Side-chain recognition in a nanobody complex with a bacterial protein

The target is a bacterial glycosyltransferase 2-like domain-containing protein: MKDKISIITANYNGLKYLEPLFNSLKNQTYQNFEIIFVDNNSSDGSVQFVEKKYPEIKVVQNKTNLGFAGGNNSALPYCDGEYVALINNDMVADPRWLEEMHNALIREKAAVVGAKILFYKPFVFLRFETNIFNP

The starting binder is a nanobody, numbered sequentially along its chain: QVQLVESGGGLVQVGGSLRLSCVVSGSLTENSYMGWYRQAPGKRREMVADISYKGKANYAGSVKGRFTISRDNAKKTSYLQMNNVKPEDTGVYYCRLVDGEPYWGQGTQVTVSS

Folding the sequences together gives this model.
Amino acid sequence: MKDKISIITANYNGLKYLEPLFNSLKNQTYQNFEIIFVDNNSSDGSVQFVEKKYPEIKVVQNKTNLGFAGGNNSALPYCDGEYVALINNDMVADPRWLEEMHNALIREKAAVVGAKILFYKPFVFLRFETNIFNP
Amino acid sequence: QVQLVESGGGLVQVGGSLRLSCVVSGSLTENSYMGWYRQAPGKRREMVADISYKGKANYAGSVKGRFTISRDNAKKTSYLQMNNVKPEDTGVYYCRLVDGEPYWGQGTQVTVSS
């Protein structure tokens, strides 16, 4: 069984970025993943758009804008994956993004595989084997 | 303080049906996901199904088409309808709630006998 990857993207009034982002994620060669969409209290119809067009995506709505770190952290309890991948909502992922990042984690036995913040190279956090839901 | 109480476990014959229930004693938000996980002896705990506050369900491939998760938000209850059960469905079934924080029930035994 392939390891499951939980992809987190945080959003604040980024509706125009969401369709390109999610389409790129659906085109990944690595298919054992889930997406957690964290909305930091947008007013541009972002949540409604995701719920309507991408019903398979888990949605977490924050009551205030928690910023990048706060938004991403609020999604962690909802993740079921062995690994967590973060991607900014204004990115488009290369089709092999998850596959290459997962391979690099396994090959290097790395906790974190970093990449330049370019059009398609976000970074991945290794989820520790201990359950993060048991602090 | 949030508590989760499972019920409905027990012995069921292969091909039979069983319904599990889980009642939450605290408040639920629209971000809540209720779900069921299971653990067979000597195996890791695995996700079976979960369901969003608005009723959007997700299933493990091994149970899709046979199990149905539902929830009643007024009763703060989730249900797992297990149909056409197989020997490999044997295990301890745990109710799970994620609502900003994760919570687990104590588990209920399901045993599928031939």
């Amino acid at each position: 069984m392939k390891d499951k990857i939980s992809i987190i993207t945080a959003n604040y009034n980024g509706l125009k970025y969401l369709e390109p982002l999610f389409n790129s994620l659906k085109n990944q060669t690595y298919q054992n993943f889930e997406i957690i969409f964290v909305d930091n209290n947008s007013s541009d119809g972002s949540v409604q758009f995701v719920e309507k067009k991408y019903p398979e995506i888990k949605v977490v709505q924050n009551k205030t804008n928690l910023g990048f770190a706060g938004g991403n952290n609020s999604a962690l309890p909802y993740c079921d994956g062995e690994y967590v991948a973060l991607i900014n909502n204004d990115m488009v992922a290369d089709p092999r993004w998850l596959e290459e990042m997962h391979n690099a984690l396994i090959r290097e036995k790395a906790a974190v595989v970093g990449a330049k913040i370019l059009f398609y190279k976000p970074f991945v956090f290794l989820r520790f084997e201990t359950n993060i839901f048991n602090p | 303080q949030v508590q989760l109480v499972e019920s409905g476990g027990g012995l069921v014959q292969v091909g039979g049906s069983l319904r599990l229930s889980c009642v939450v004693s605290g408040s639920l938000t629209e971000n809540s996901y209720m779900g069921w996980y299971r653990q067979a002896p000597g195996k890791r705990r695995e996700m079976v199904a979960d369901i969003s506050y608005k009723g959007k369900a997700n299933y493990a491939g091994s149970v899709k088409g046979r199990f149905t998760i539902s929830r009643d938000n007024a009763k703060k209850t989730s249900y797992l309808q297990m149909n056409n059960v197989k020997p490999e469905d044997t295990g301890v079934y745990y109710c799970r709630l994620v609502d900003g924080e994760p919570y687990w029930g104590q588990g209920t035994q399901v045993t599928v006998s031939s």

Every structure and binding outcome here comes from computation, not from experiment.

1. Relative to the starting design, the first incumbent, D99H makes the nanobody a far poorer predicted binder. Its Asp99, in CDR3, only grazes the target's Tyr78, and the histidine mutant cannot be placed reliably on the target. So marginal a contact does not account for so large a loss.

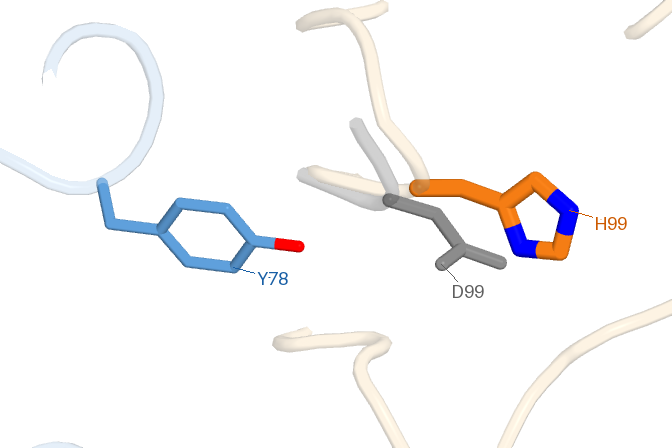
D99H beside the target's Tyr78, with the old side chain gray, the new one orange and target residues blue. These views use one predicted model apiece and draw its polar contacts as dashes; only those that persist from model to model count as bonds in the text.

2. Once D99E is made, the binder is expected to grip the target more loosely than the incumbent does. Glutamate keeps the charge, adds one methylene and brushes the target's Tyr78 just as aspartate does. The contacts offer no explanation, but negative charge alone is evidently not enough here.

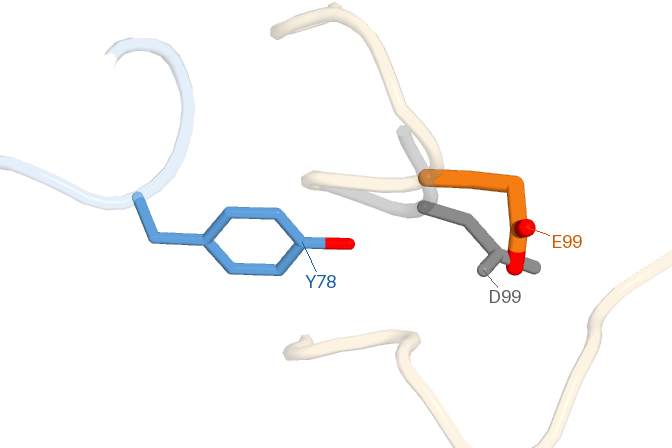
D99E near Tyr78 of the target.

3. The D50G mutant, modelled with the target, is seemingly a weaker binder. The binder's Asp50, in CDR2, forms a salt bridge with the target's Lys58 but also lies near the like charge of its Asp80. Glycine removes attraction and repulsion together, leaving no lasting contact. The bridge from the binder's framework Arg44 to the target's Glu82 also disappears.

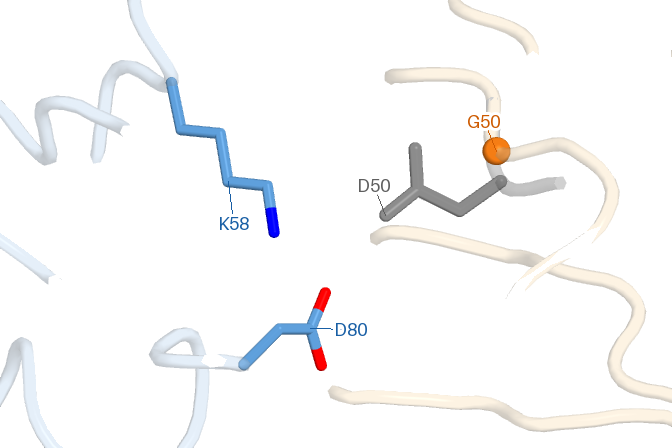
D50G with the target's Lys58 and Asp80.

4. Relative to the incumbent, D50M gives an equivalent binder in the prediction, and the starting design stays. Methionine also gives up the bridge to the target's Lys58 and finds no stable partner. That bridge may be worth little once repulsion from the target's Asp80 is counted, provided a substantial side chain still fills the site, as glycine cannot.

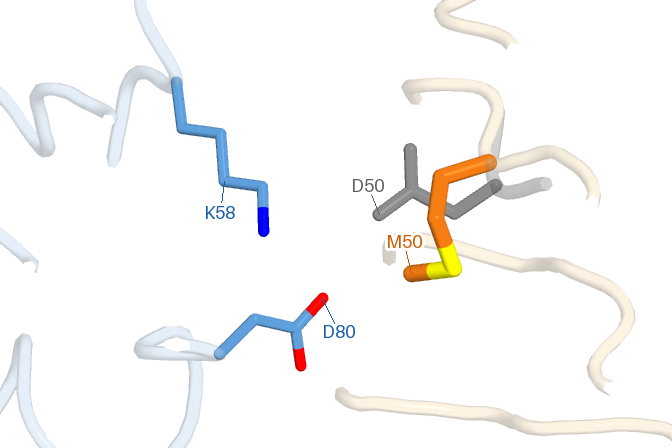
D50M alongside target residues Lys58 and Asp80.

5. Once N31V is made, the predicted grip is far looser than the incumbent's. The binder's Asn31, in CDR1, rests against the target's Val60 and Gln61 and hydrogen-bonds to the Gln61 backbone, while its own backbone bonds to the target's Tyr78. The mutant has no dependable binding pose. Valine cannot replace the amide's hydrogen bond, and its branched shape may also disturb the loop.

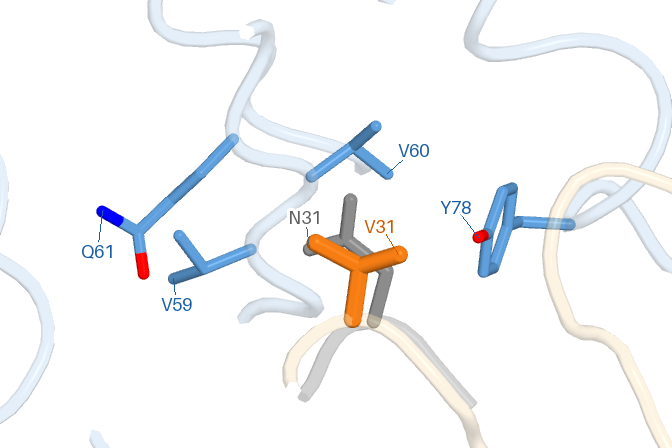
N31V among the target's Val59, Val60, Gln61 and Tyr78.

6. Modelled in the complex, the D50Y mutant appears to be a stronger binder, and it becomes the incumbent. Tyrosine trades the salt bridge for packing against the target's Lys58 and removes the negative charge near its Asp80. Methionine also removes that charge without a gain, so the advantage probably lies in the ring, a broad surface well suited to lysine's long hydrocarbon stem.

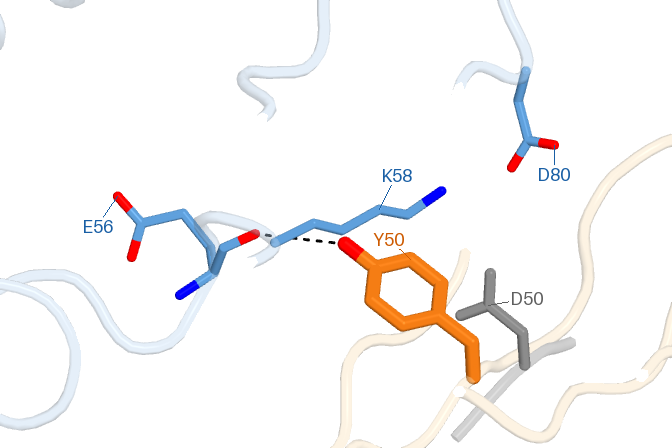
D50Y with Glu56, Lys58 and Asp80 of the target.

7. Relative to the new incumbent, V98W yields a much poorer predicted binder. The binder's Val98, in CDR3, nestles against Pro77 and Tyr78 in a target helix. With tryptophan, no convincing complex emerges. The large indole may not fit where valine does while the rest of the loop stays unchanged.

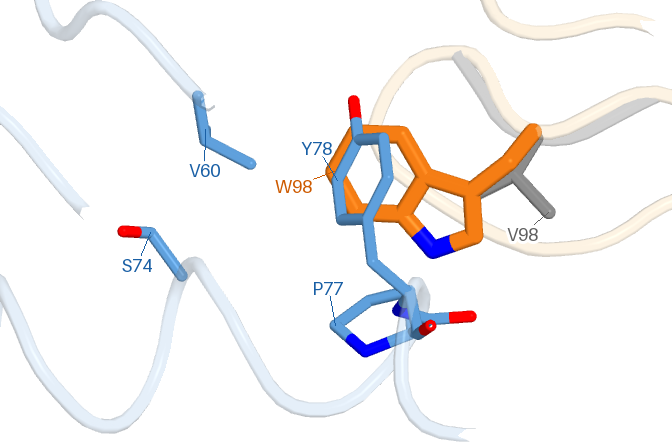
V98W overlaid on the earlier design's pose, with the target's Val60, Ser74, Pro77 and Tyr78.

8. With K56H in place, the binder is predicted to hold the target more tightly, and the swap is carried forward. The binder's Lys56, in CDR2, only skims the target's Glu51 and Pro55. Histidine lies against Pro55 and hydrogen-bonds to its backbone. A compact polar ring plausibly settles on this target loop better than a flexible lysine does.

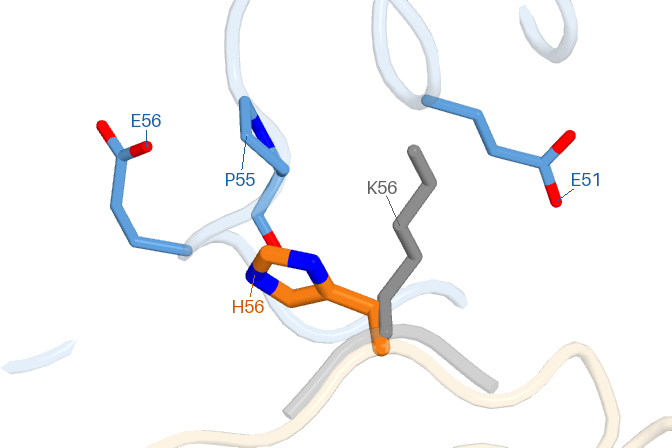
K56H near the target's Glu51, Pro55 and Glu56.

9. The G100D mutant is seemingly weaker than the incumbent in the modelled complex. The binder's Gly100, in CDR3, bonds through its backbone to the target's Tyr78, and aspartate preserves that bond. The contacts therefore leave the loss unexplained, although a third consecutive acidic residue, between the binder's Asp99 and Glu101, could unsettle the loop.

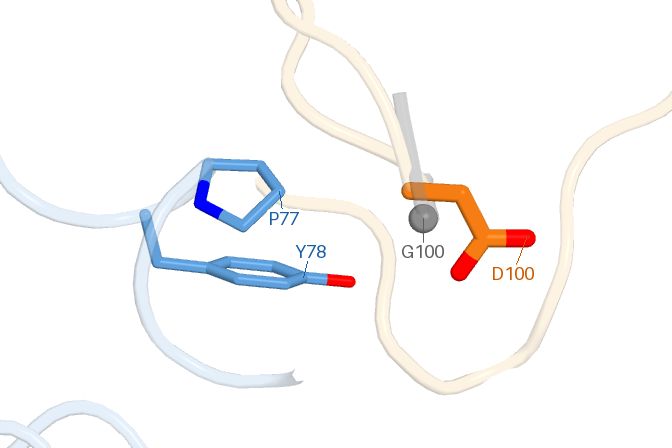
G100D beside the target's Pro77 and Tyr78.

10. Relative to the incumbent, Y50D/H56K/E101K/P102A makes a far poorer binder by prediction. The first two swaps undo both earlier gains: Asp50 again bridges to the target's Lys58 while sitting near its Asp80, and Lys56 meets the target's Pro55 without a hydrogen bond. In CDR3, Lys101 newly grazes the target's Pro77, Ala102 grazes it as proline does, and Arg96 gains a bond to its backbone. The reversions probably contribute, but the loss cannot be divided among the swaps.

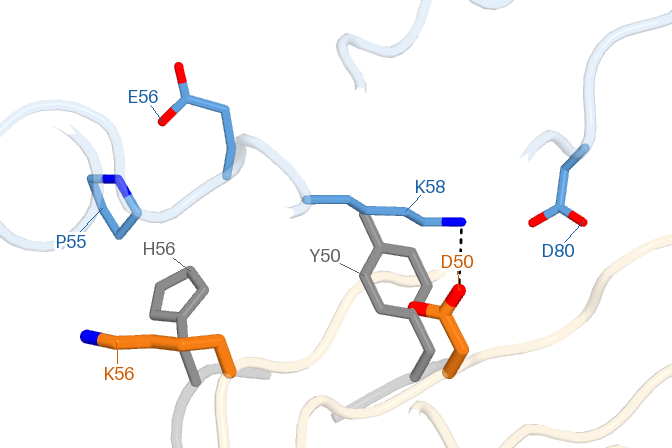
The Y50D/H56K swaps with the target's Pro55, Glu56, Lys58 and Asp80.

11. Once D99S is made, the computed grip is looser than the incumbent's. Serine is small and polar, and it makes the same faint contact with the target's Tyr78 as aspartate. Again the contacts do not explain the result. Since histidine and glutamate also fall short, the binder's Asp99 may help shape CDR3 through its particular combination of length and charge.

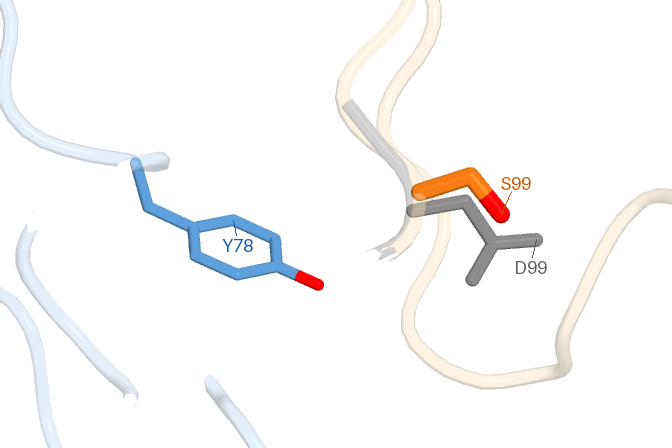
D99S next to the target's Tyr78.

12. The P102A mutant, modelled with the target, seems no different as a binder, and the incumbent stands. Proline and alanine both lie at the fringe of the interface, just reaching the target's Pro77. The binder's Arg96 gains a hydrogen bond to that residue's backbone, a reminder that an added bond need not bring a net predicted gain.

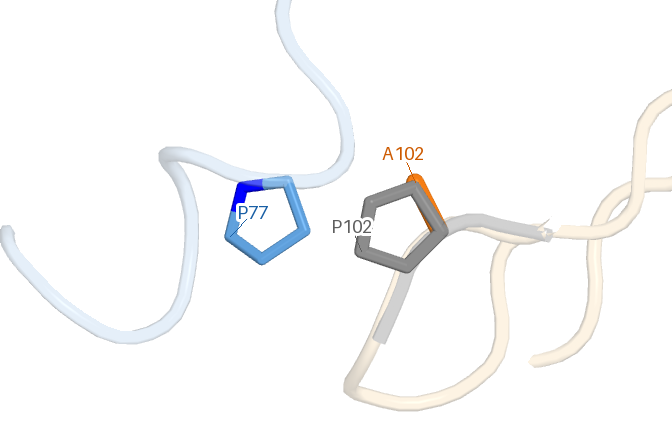
P102A near Pro77 of the target.

13. Relative to an incumbent that now carries His56, V98W again makes a far poorer predicted binder. Valine's fit against the target's Pro77 and Tyr78 gives way to a complex with no trustworthy arrangement. The improvement in CDR2 apparently does nothing to accommodate tryptophan in CDR3.

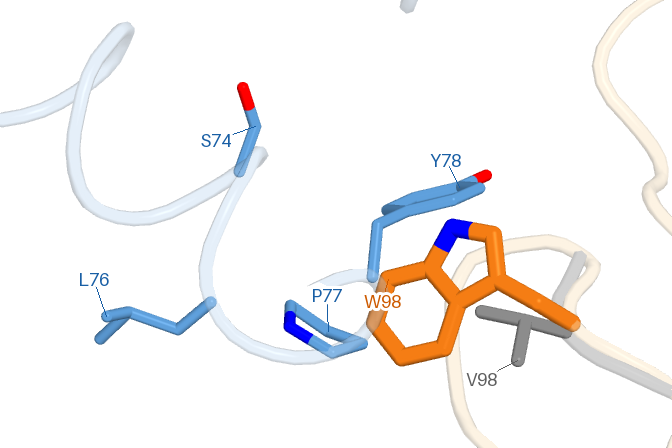
V98W overlaid on the earlier design's pose, with the target's Ser74, Leu76, Pro77 and Tyr78.

14. Once K54R/V98W/G100L/P102A is made, the binder is expected to grip more tightly, and this mutant becomes the incumbent. Trp98 now lies against the target's Lys58, Tyr78 and Asp80 and hydrogen-bonds to Asp80, using both the face and the NH of its indole. Leu100 only brushes the target's Pro77 and Tyr78, and the backbone bond to Tyr78 passes from binder position 100 to Asp99. In CDR2, Arg54 keeps lysine's salt bridge to the target's Glu51, though not its packing, while Ala102 remains peripheral. The shifted bond suggests a rearranged CDR3 that makes room for tryptophan, but no single swap can claim the gain.

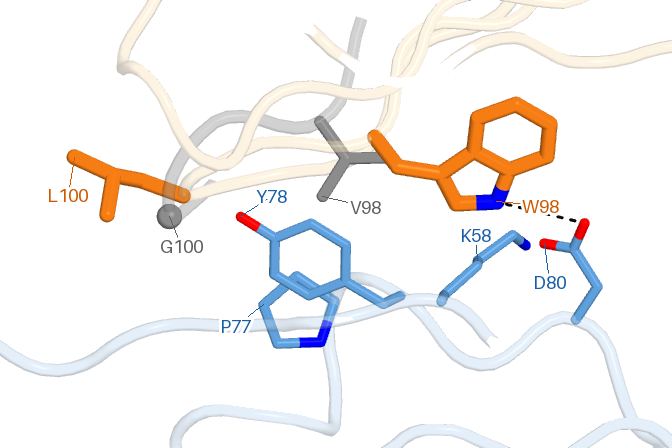
The V98W/G100L swaps with the target's Lys58, Pro77, Tyr78 and Asp80.

15. The Y33F mutant is, in the model, a much weaker binder. The binder's Tyr33, in CDR1, packs against the target's Lys58 and Tyr78 and hydrogen-bonds to the backbone of its Val59. Phenylalanine keeps the packing, and touches Val59 too, but cannot form the bond. Since only a hydroxyl is removed, that link to the target's strand is probably a key anchor.

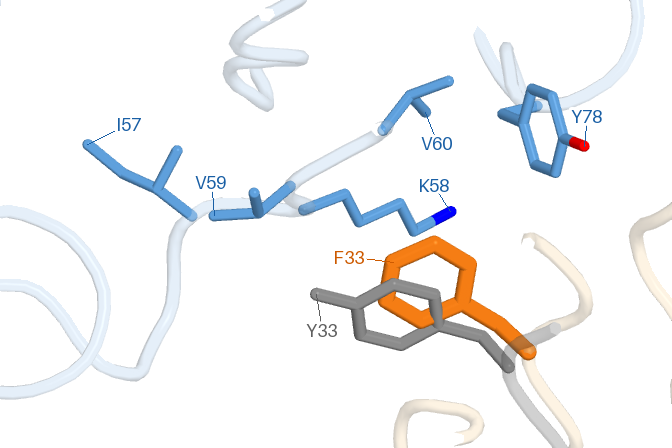
Y33F among the target's Ile57, Lys58, Val59, Val60 and Tyr78.

16. Relative to the incumbent, Y33D/H56K/A57W/D99M produces a far poorer predicted binder, with no reliable pose. The swaps remove the binder's Tyr33 ring and hydroxyl, replace a His56 that now rests on the target's Glu51, add bulk where Ala57 grazes the target's Pro55, and alter Asp99, whose backbone bonds to the target's Tyr78. Earlier mutants cast suspicion on positions 33, 56 and 99, but none is isolated here.

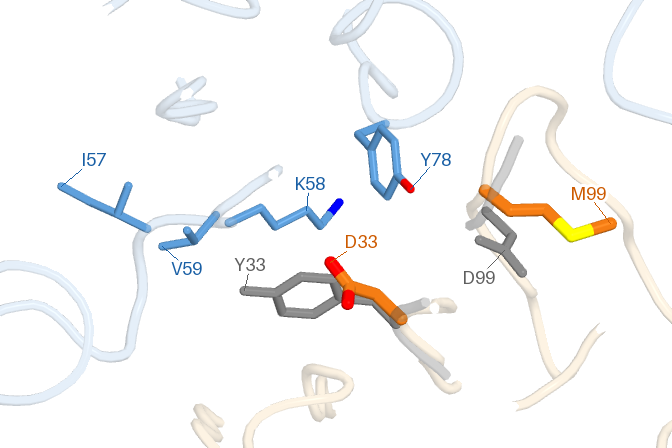
The Y33D/D99M swaps overlaid on the earlier design's pose, with the target's Ile57, Lys58, Val59 and Tyr78.

17. When D99E is made in this incumbent, the predicted hold on the target loosens. The backbone bond from the binder's Asp99 to the target's Tyr78 is lost, and glutamate merely brushes Pro77 and Tyr78 of the target. A side-chain swap that costs a backbone bond fits the idea that aspartate helps position the loop.

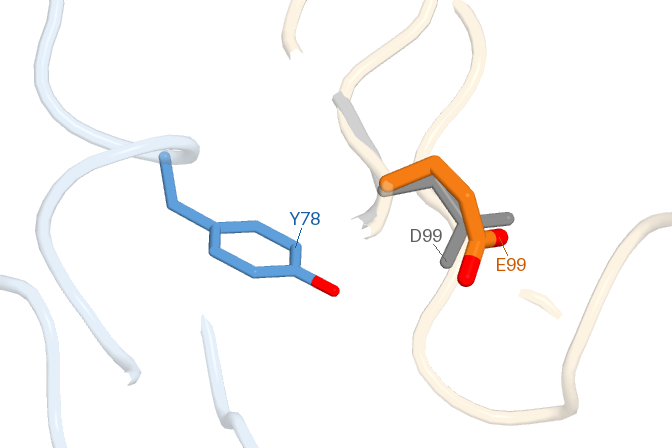
D99E with the target's Tyr78.

18. The R54D mutant, modelled with the target, is seemingly a far weaker binder. The binder's Arg54 forms a salt bridge with Glu51 in a target helix, and with aspartate no credible pose is found. Reversing the charge likely turns that attraction into repulsion.

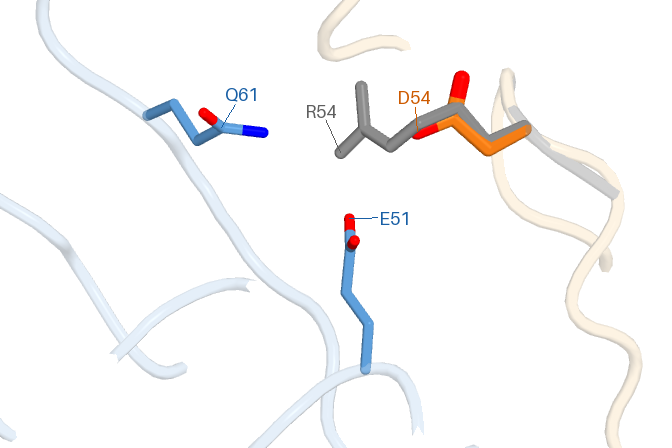
R54D overlaid on the earlier design's pose, with the target's Glu51 and Gln61.

The best design is mutant 14, which carries D50Y/K54R/K56H/V98W/G100L/P102A and is predicted to bind far better than the start, with a confidently modelled interface: QVQLVESGGGLVQVGGSLRLSCVVSGSLTENSYMGWYRQAPGKRREMVAYISYRGHANYAGSVKGRFTISRDNAKKTSYLQMNNVKPEDTGVYYCRLWDLEAYWGQGTQVTVSS

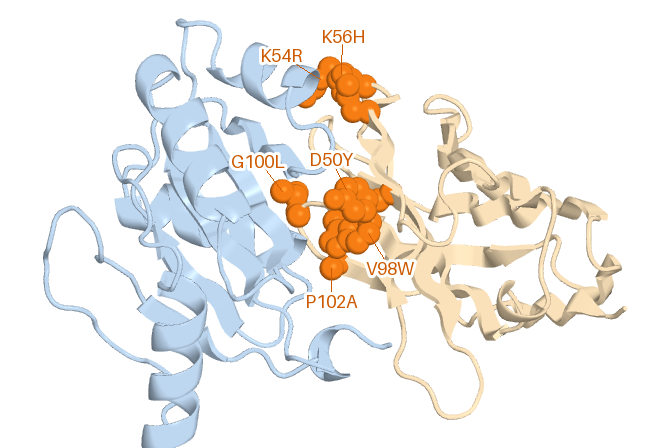
The final complex, with the target pale blue, the binder pale orange and side chains that differ from the start as orange spheres.

The predictions favor a binder that surrounds the target's Lys58 and Tyr78 with aromatic rings and fastens to the nearby backbone with hydrogen bonds. In CDR1, Asn31 supplies an amide for the target's Gln61 backbone, and Tyr33 a hydroxyl for its Val59 backbone. In CDR2, Tyr50 covers the target's Lys58 and, in the final model, bonds to its Glu56 backbone. Position 54 favors a positive side chain facing the target's Glu51, and position 56 prefers histidine to lysine.

In CDR3, aspartate is preferred at 99 over every replacement tried, while Trp98 is favored only in the company of K54R/G100L/P102A. The binder's Tyr37 and Arg96 engage the target's Asp80, and its Arg44 pairs with the target's Glu82, although none of the three is tested by a swap. Binder position 102 accepts proline or alanine.

The changes to avoid, by these predictions, are stripping the polar groups from binder positions 31 and 33, emptying position 50, placing an acid at 54 or 100, and introducing tryptophan at 98 on its own.